Mutating a minibinder against an IS4/5 family transposase

A tryptophan with a tyrosine for a neighbor marks this site, a mostly helical surface that also carries histidines and several arginines. It belongs to a putative IS4/5 family transposase from Lysobacter sp. yr284, and the sequence here may be just one domain of that protein. Every structure and binding outcome below is computed, and none is measured.

The target: MHRPIQMHGPLERQAEPRAAARTGADDEAGFVRLGDQEWAQFVEVARTVIHLRPAEEDNTRRFVEAVLTVMSGRRFWAQLPSERFGKWYLHHHRNLRWLERGVWLALAQREAFGSERSRQMIGFVERQRASLQRQRARRRARLLSKDG

The starting minibinder, 93 residues long: RRRRRGRGDDDDDDREIERLYRQLRRVIRRLKRATDDGDRDEARRLADELADYMERLREFNLDDGLMQLVDVIADEEGISEDLAVRIKRRLMR

Modelled complex:
Amino acid sequence: MHRPIQMHGPLERQAEPRAAARTGADDEAGFVRLGDQEWAQFVEVARTVIHLRPAEEDNTRRFVEAVLTVMSGRRFWAQLPSERFGKWYLHHHRNLRWLERGVWLALAQREAFGSERSRQMIGFVERQRASLQRQRARRRARLLSKDG
Amino acid sequence: RRRRRGRGDDDDDDREIERLYRQLRRVIRRLKRATDDGDRDEARRLADELADYMERLREFNLDDGLMQLVDVIADEEGISEDLAVRIKRRLMR
Repeated sequence: MHRPIQMHGPLERQAEPRAAARTGADDEAGFVRLGDQEWAQFVEVARTVIHLRPAEEDNTRRFVEAVLTVMSGRRFWAQLPSERFGKWYLHHHRNLRWLERGVWLALAQREAFGSERSRQMIGFVERQRASLQRQRARRRARLLSKDG
Repeated sequence: RRRRRGRGDDDDDDREIERLYRQLRRVIRRLKRATDDGDRDEARRLADELADYMERLREFNLDDGLMQLVDVIADEEGISEDLAVRIKRRLMR
């Protein structure tokens, strides 16, 4: 019954994989890159709901770009190249914490990156929270059945 | 957990997750080899080990990440579609 993400698509139930944008050799894979102004707008909003360490700015910016790439439907988490983003599963886990703190909804409410991006963020949060609820329910059911 | 313990606890979680993903990848590769070799006893043992790592990773609510990891490994290691489906079904339980 519970299936992993769609066989050929992003984490979203209806989205199909987008063709990679061709900008250069590996960049034609279509990664989201934030400019300095976009990053500043992100920081202004995000720091109202989470603590952002200045010493970790490069790592946090890389993480945000990873999430935005997944959110846009350009890549699954596991398709994020480690040379660009490091270990995708750590970004996935960190994002669960950010979902709980409401970072993406705060950005969407401010329309920090425009109304289309805000709609993407809201849809992303809804899908990720639904997935997290299903995972927690399965774990609880396993513990009650002593299946593990 | 109610207690917030600062960044050191998050780093410990990240290290454990990384270790578990690394081990899961190794077990899946060995399971493919055992299956290709027809070594049913080794395949069964590896399937049990796989289930253990999966259960530990589920404590971090990363079940969907496990499905994606299997898809990546299947592509990289040339795991048969039939084996990949069986692995993913086991992960969903």

In the starting model, the binder's first helix lies across target Y89, L90 and H93. Its third helix runs past target W77, A78, W88 and H92 and begins near target Q135 and R138. Mutations always refer to the binder. Each candidate is built on, and compared with, the baseline, meaning the best design so far.

Q: How does the starting design respond to E18F+E55K+R58N?

A: It is predicted to bind far worse, and no reliable pose emerges. Binder E18, in the first helix, had formed a salt bridge with target K87 and rested against Y89. Phenylalanine cannot keep that bridge, a possible cause, but the second-helix mutations near target R142 are not tested separately.

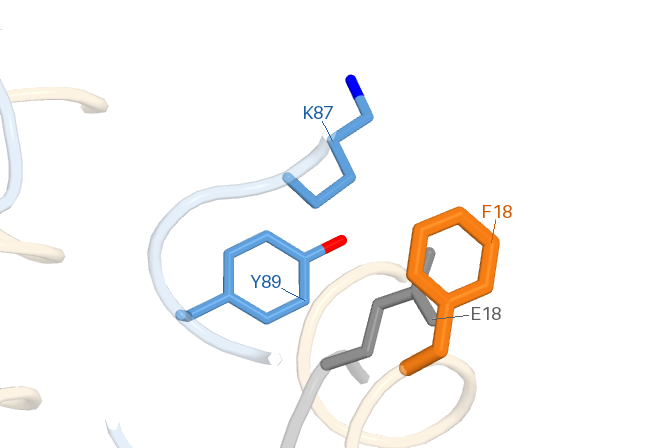
Binder E18F beside target K87 and Y89, with the old side chain gray, the new one orange and target residues blue. Throughout, dashed lines are the polar contacts of just the one model drawn; a bond that most other predictions lack is treated as absent in the text.

Q: What comes of D13L+D63Y?

A: The pair is predicted to weaken binding, leaving the pose uncertain. Binder D13 only grazed target H93, but D63, at the start of the third helix, met target Q135 and paired with R138. Losing that charge pairing to a bulky, neutral ring is a plausible cost.

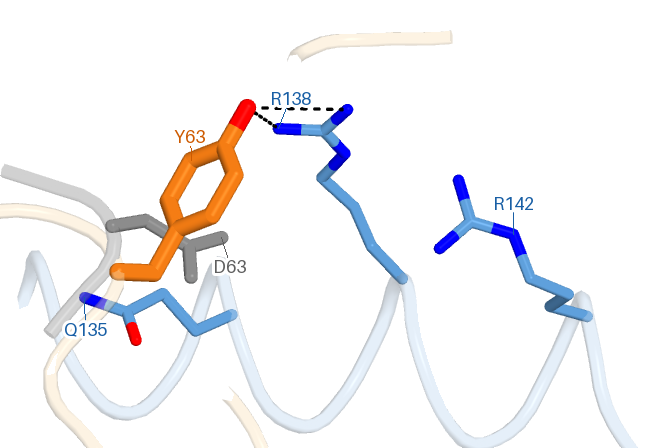
Binder D63Y with target Q135, R138 and R142.

Q: What does R93Q do on its own?

A: Predicted binding stays about level, and the baseline stands. The binder's last residue had a backbone hydrogen bond to target R142, which the glutamine merely brushes. That bond appears dispensable.

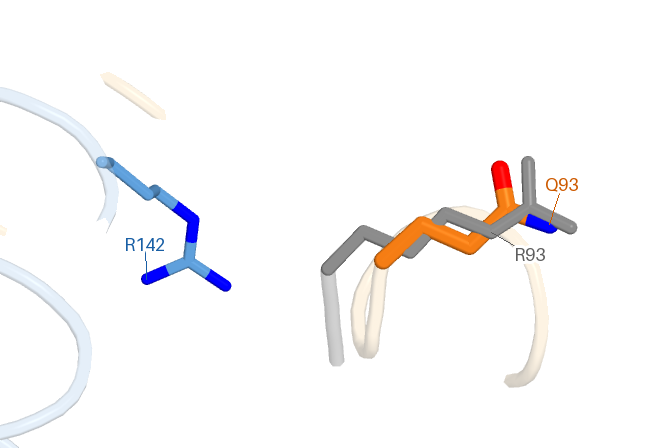
Binder R93Q with target R142.

Q: How does Q68R+K88Y compare?

A: It underperforms badly in silico, with no dependable pose. Binder Q68, in the third helix, had hydrogen-bonded to the backbone of target W77 and A78, while binder K88 had no lasting contact. Arginine is longer and its side chain only donates hydrogen bonds, so it may not fit that backbone.

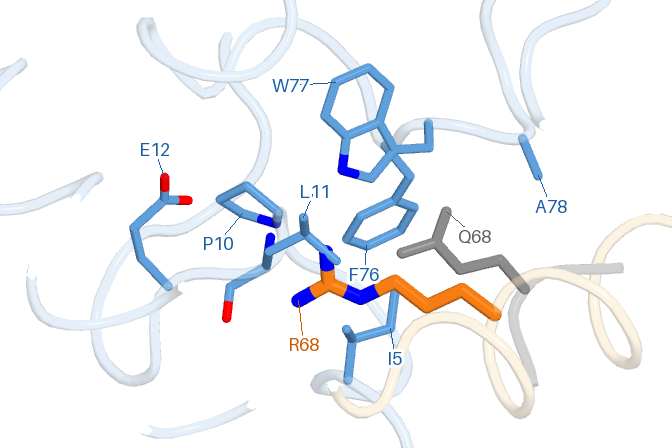
Binder Q68R near target F76, W77 and A78, with the variant overlaid on the earlier pose.

Q: What about Y21M+Q68E?

A: This candidate is a better predicted binder and becomes the baseline. In the first helix, M21 keeps the tyrosine's contact with target Y89 but leaves W88. Binder E68 retains the hydrogen bonds to the backbone of target W77 and A78 and now leans on F76. The pose shifts: binder D13 gains a hydrogen bond to target H93, while binder D64 loses its bond to target S131. A flexible methionine may let the helices settle differently, though neither mutation is isolated.

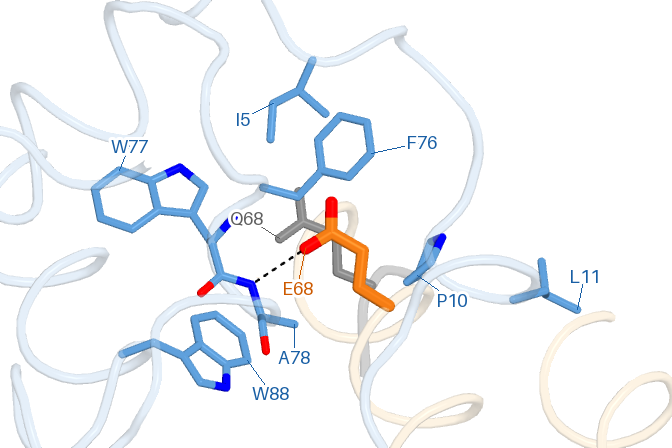
Binder Q68E with target F76, W77, A78 and W88.

Q: What is the effect of D71R?

A: It is computed to be unfavorable. Neither side chain at this third-helix position holds a steady contact, yet binder E68 loses its bond to the backbone of target A78, and binder R7 its salt bridge with target E56. The charge reversal seems to act indirectly.

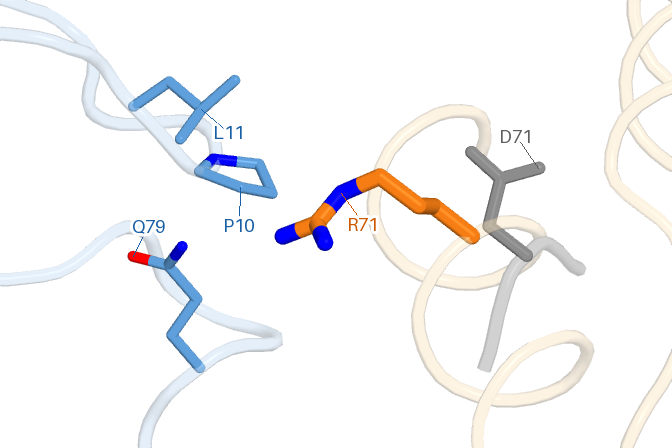
Binder D71R near target P10, L11 and Q79.

Q: Where does F60L+D75Y land?

A: Far below the baseline in predicted binding, without a trustworthy pose. Binder F60, ending the second helix, had lain against target H93, and D75 had no regular partner. Leucine may cover the histidine less well than a ring does, or the new tyrosine may be responsible.

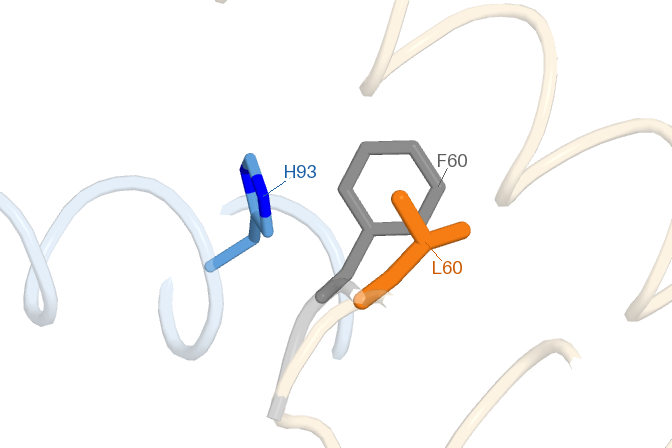
Binder F60L with target H93.

Q: How does D14E+L66M fare?

A: It is a poorer predicted binder. Binder E14 touches target L90 as the aspartate did, while M66 gives up the leucine's faint contact with target W88. Elsewhere, binder D64 and E68 lose hydrogen bonds to target H92 and A78, respectively. Even conservative swaps may unsettle the third helix.

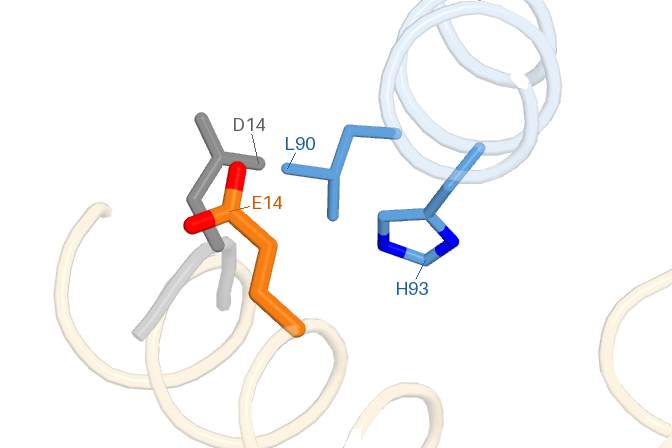
Binder D14E with target L90 and H93.

Q: What follows from R58I+L62F+D75R?

A: Binding is predicted to weaken. Binder I58 keeps the backbone bond to target R139 and removes a positive charge near R142. Binder F62 adds target W88 to the leucine's contacts with Y89 and H92, and binder R75 finds no partner. These look harmless, but binder E68 again loses its bond to target A78, and binder R7 its bridge to target E56. Extra aromatic contact evidently does not guarantee a gain.

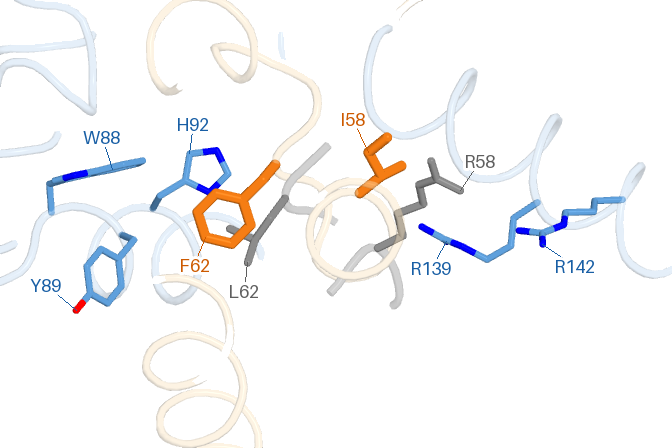
Binder L62F and R58I with target W88, Y89, H92, R139 and R142.

Q: What happens with R25E+D75E+I79L?

A: The candidate strongly outperforms in silico and is the new baseline. None of these positions, in the first helix, third helix and following loop, touches the target consistently before or after. Elsewhere, binder N61 and L62 gain backbone hydrogen bonds to target Q135, and binder R58 settles against target R142. A more negative binder may suit this arginine-rich site, but direct contacts do not explain the gain.

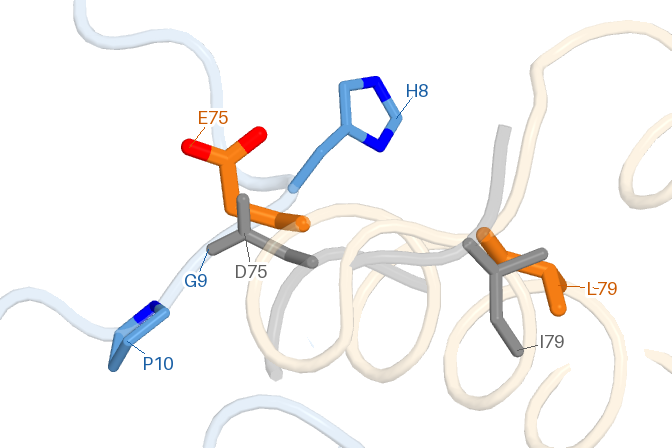
Binder D75E and I79L near target H8, G9 and P10, with the old binder overlaid on the new pose.

Q: How does I17W+D64N+R93L perform?

A: It is predicted to bind much worse, and the model cannot place it with confidence. Binder I17 had nestled among target Y89, L90 and H93, where tryptophan may be too large. Binder D64 had bonded to target S131 and formed a salt bridge with R134, which neutral asparagine cannot reproduce. Binder position 93 tolerated glutamine earlier, making it a less likely cause.

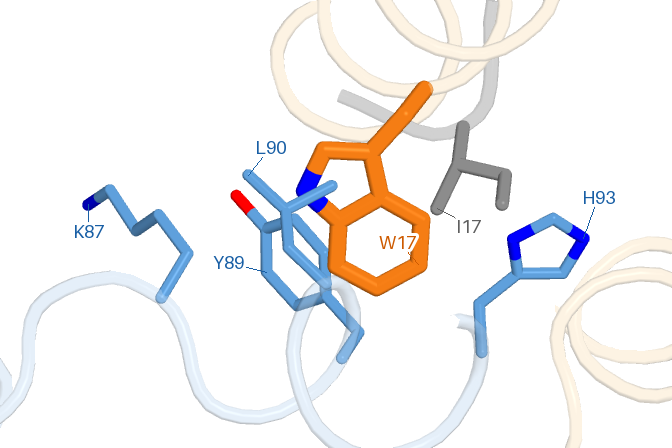
Binder I17W with target K87, Y89, L90 and H93, with the variant overlaid on the earlier pose.

Q: And F60W alone?

A: Predicted binding is essentially unchanged, so the baseline stays. Binder F60 by now only skims target H93 and L96, and tryptophan sits more fully against H93. There seems to be room for a larger ring, but little reward.

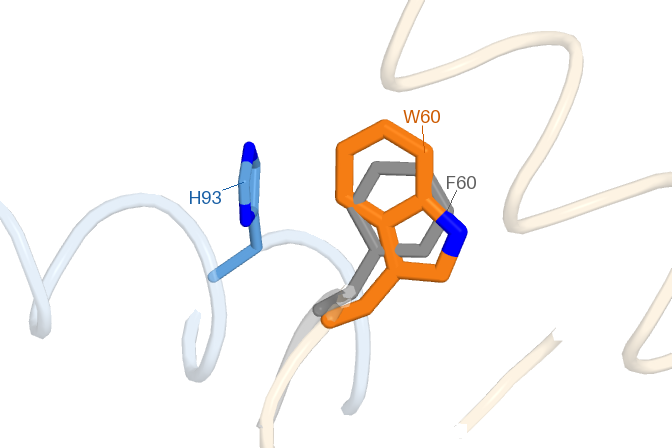
Binder F60W with target H93.

Q: What does M21L+N61I+D63L produce?

A: A much poorer predicted binder, in a shifted pose. Binder L21 reaches target W88 as well as Y89. In the loop before the third helix, I61 trades the asparagine's contact with target L132 and hydrogen bond to R139 for contact with W88 and H92. Binder L63 loses the salt bridge with target R138. Hydrophobic side chains probably serve this polar edge poorly.

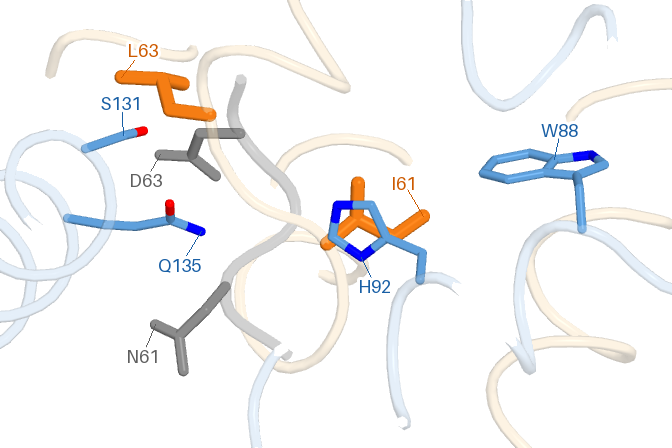
Binder N61I and D63L with target W88, H92, S131 and Q135, with the old binder overlaid on the new pose.

Q: What is the result of G65M?

A: It is computed to be highly unfavorable. The glycine, in the binder's third helix, sat just within reach of target A78 and W88. Methionine presses against target W77, W88 and H92, while binder L62 loses target Y89 and binder E68 loses its bond to target A78. The added bulk probably props the helix away from its other partners.

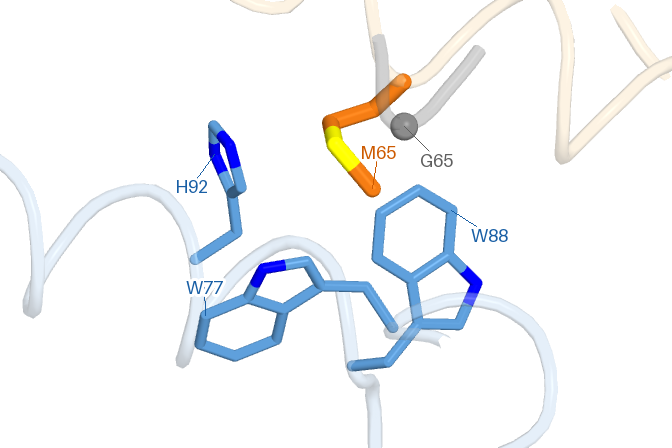
Binder G65M with target W77, W88 and H92.

Q: How does E68Q+R93Q measure up?

A: It roughly ties in silico and is not kept. Binder Q68 makes the same hydrogen bonds to the backbone of target W77 and A78, while binder Q93 again lets go of the bond to target R142. Since R93Q was neutral before, hydrogen bonding at position 68 seems to matter more than negative charge.

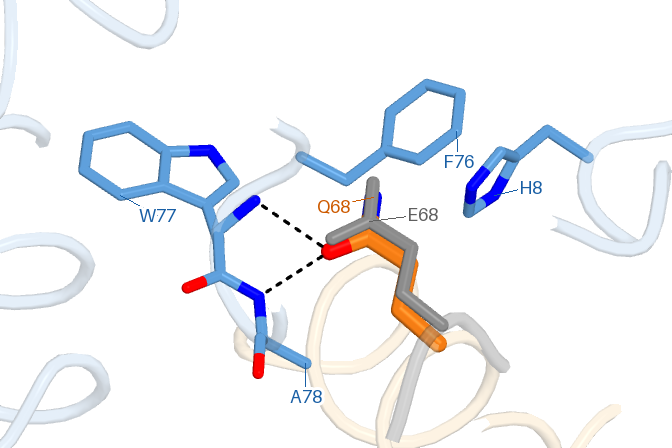
Binder E68Q with target H8, F76, W77 and A78.

Q: What of I17K+L69I+E76V?

A: The combination is predicted to weaken binding sharply, and no convincing pose is found. Lysine puts a charge where binder I17 met target Y89, L90 and H93. Binder L69 had rested on target W88, and binder E76 had no stable contact. Disturbed hydrophobic packing is a reasonable guess, though both new β-branched residues could also strain the third helix.

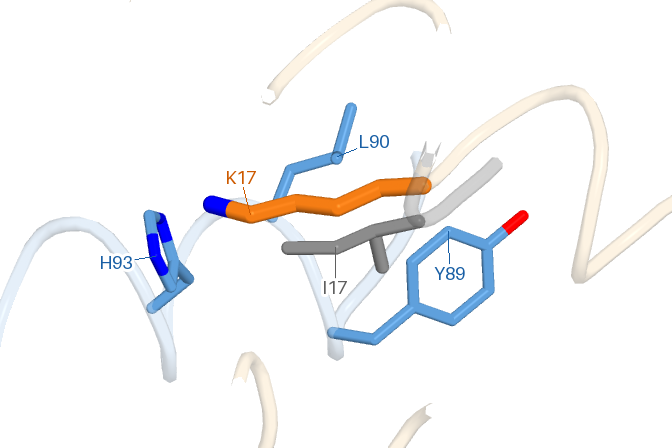
Binder I17K with target Y89, L90 and H93, with the variant overlaid on the earlier pose.

Q: What does M92Q change?

A: It is predicted to strengthen binding and is adopted. The methionine, in the binder's fourth helix, lay against target R138, which the glutamine hardly reaches. Binder L62 regains target H93 and binder E18 moves from target Y89 to L90, while binder E55 loses a salt bridge with target R142. A polar residue may suit these charged surroundings, but the contacts give no clear reason.

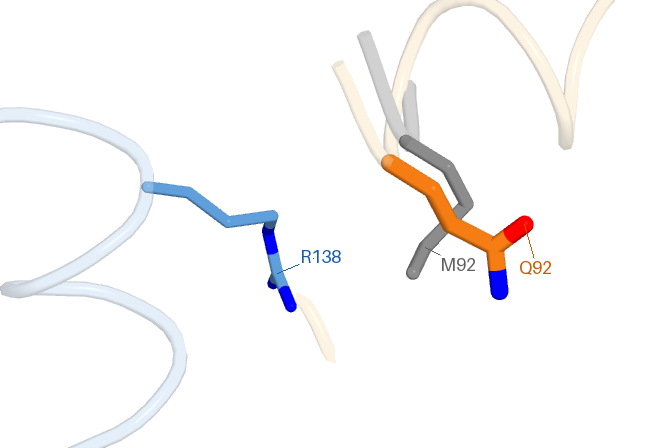
Binder M92Q with target R138.

The best design carries Y21M+R25E+Q68E+D75E+I79L+M92Q. It is predicted to bind far better than the start, with a confidently modelled interface.

Its sequence: RRRRRGRGDDDDDDREIERLMRQLERVIRRLKRATDDGDRDEARRLADELADYMERLREFNLDDGLMELVDVIAEEEGLSEDLAVRIKRRLQR

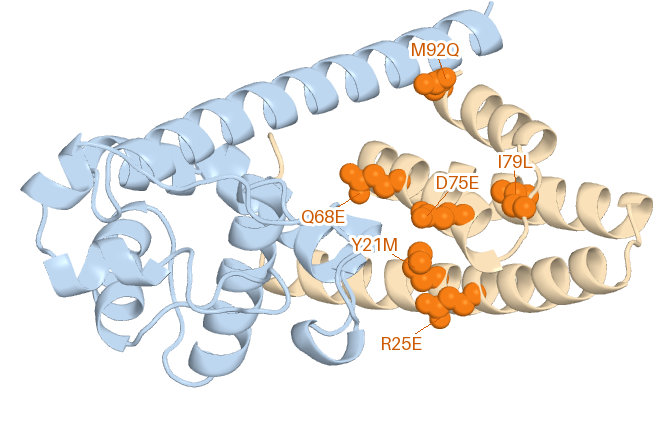
The whole final complex, with the target pale blue, the binder pale orange and side chains that differ from the start as orange spheres.

The predictions favor a binder that covers the target's aromatic patch with moderately sized hydrophobic side chains: I17 and M21 at target Y89, L62 at target H92 and H93, and L69 at target W88. Glycine at binder position 65 appears to leave needed room, and either glutamate or glutamine at 68 can bond to the backbone of target W77 and A78.

Around that patch, they favor polar and acidic residues: binder D10 with target R97, D13 with target H93, N61 with target R139, D63 with target R138 and D64 with target S131. Glutamine is preferred over methionine at binder position 92. Single mutations argue against bulk at 65 and arginine at 71. With less certainty, because other mutations came along, the predictions also discourage a large or charged residue at 17, arginine at 68, and hydrophobic replacements at 61 and 63.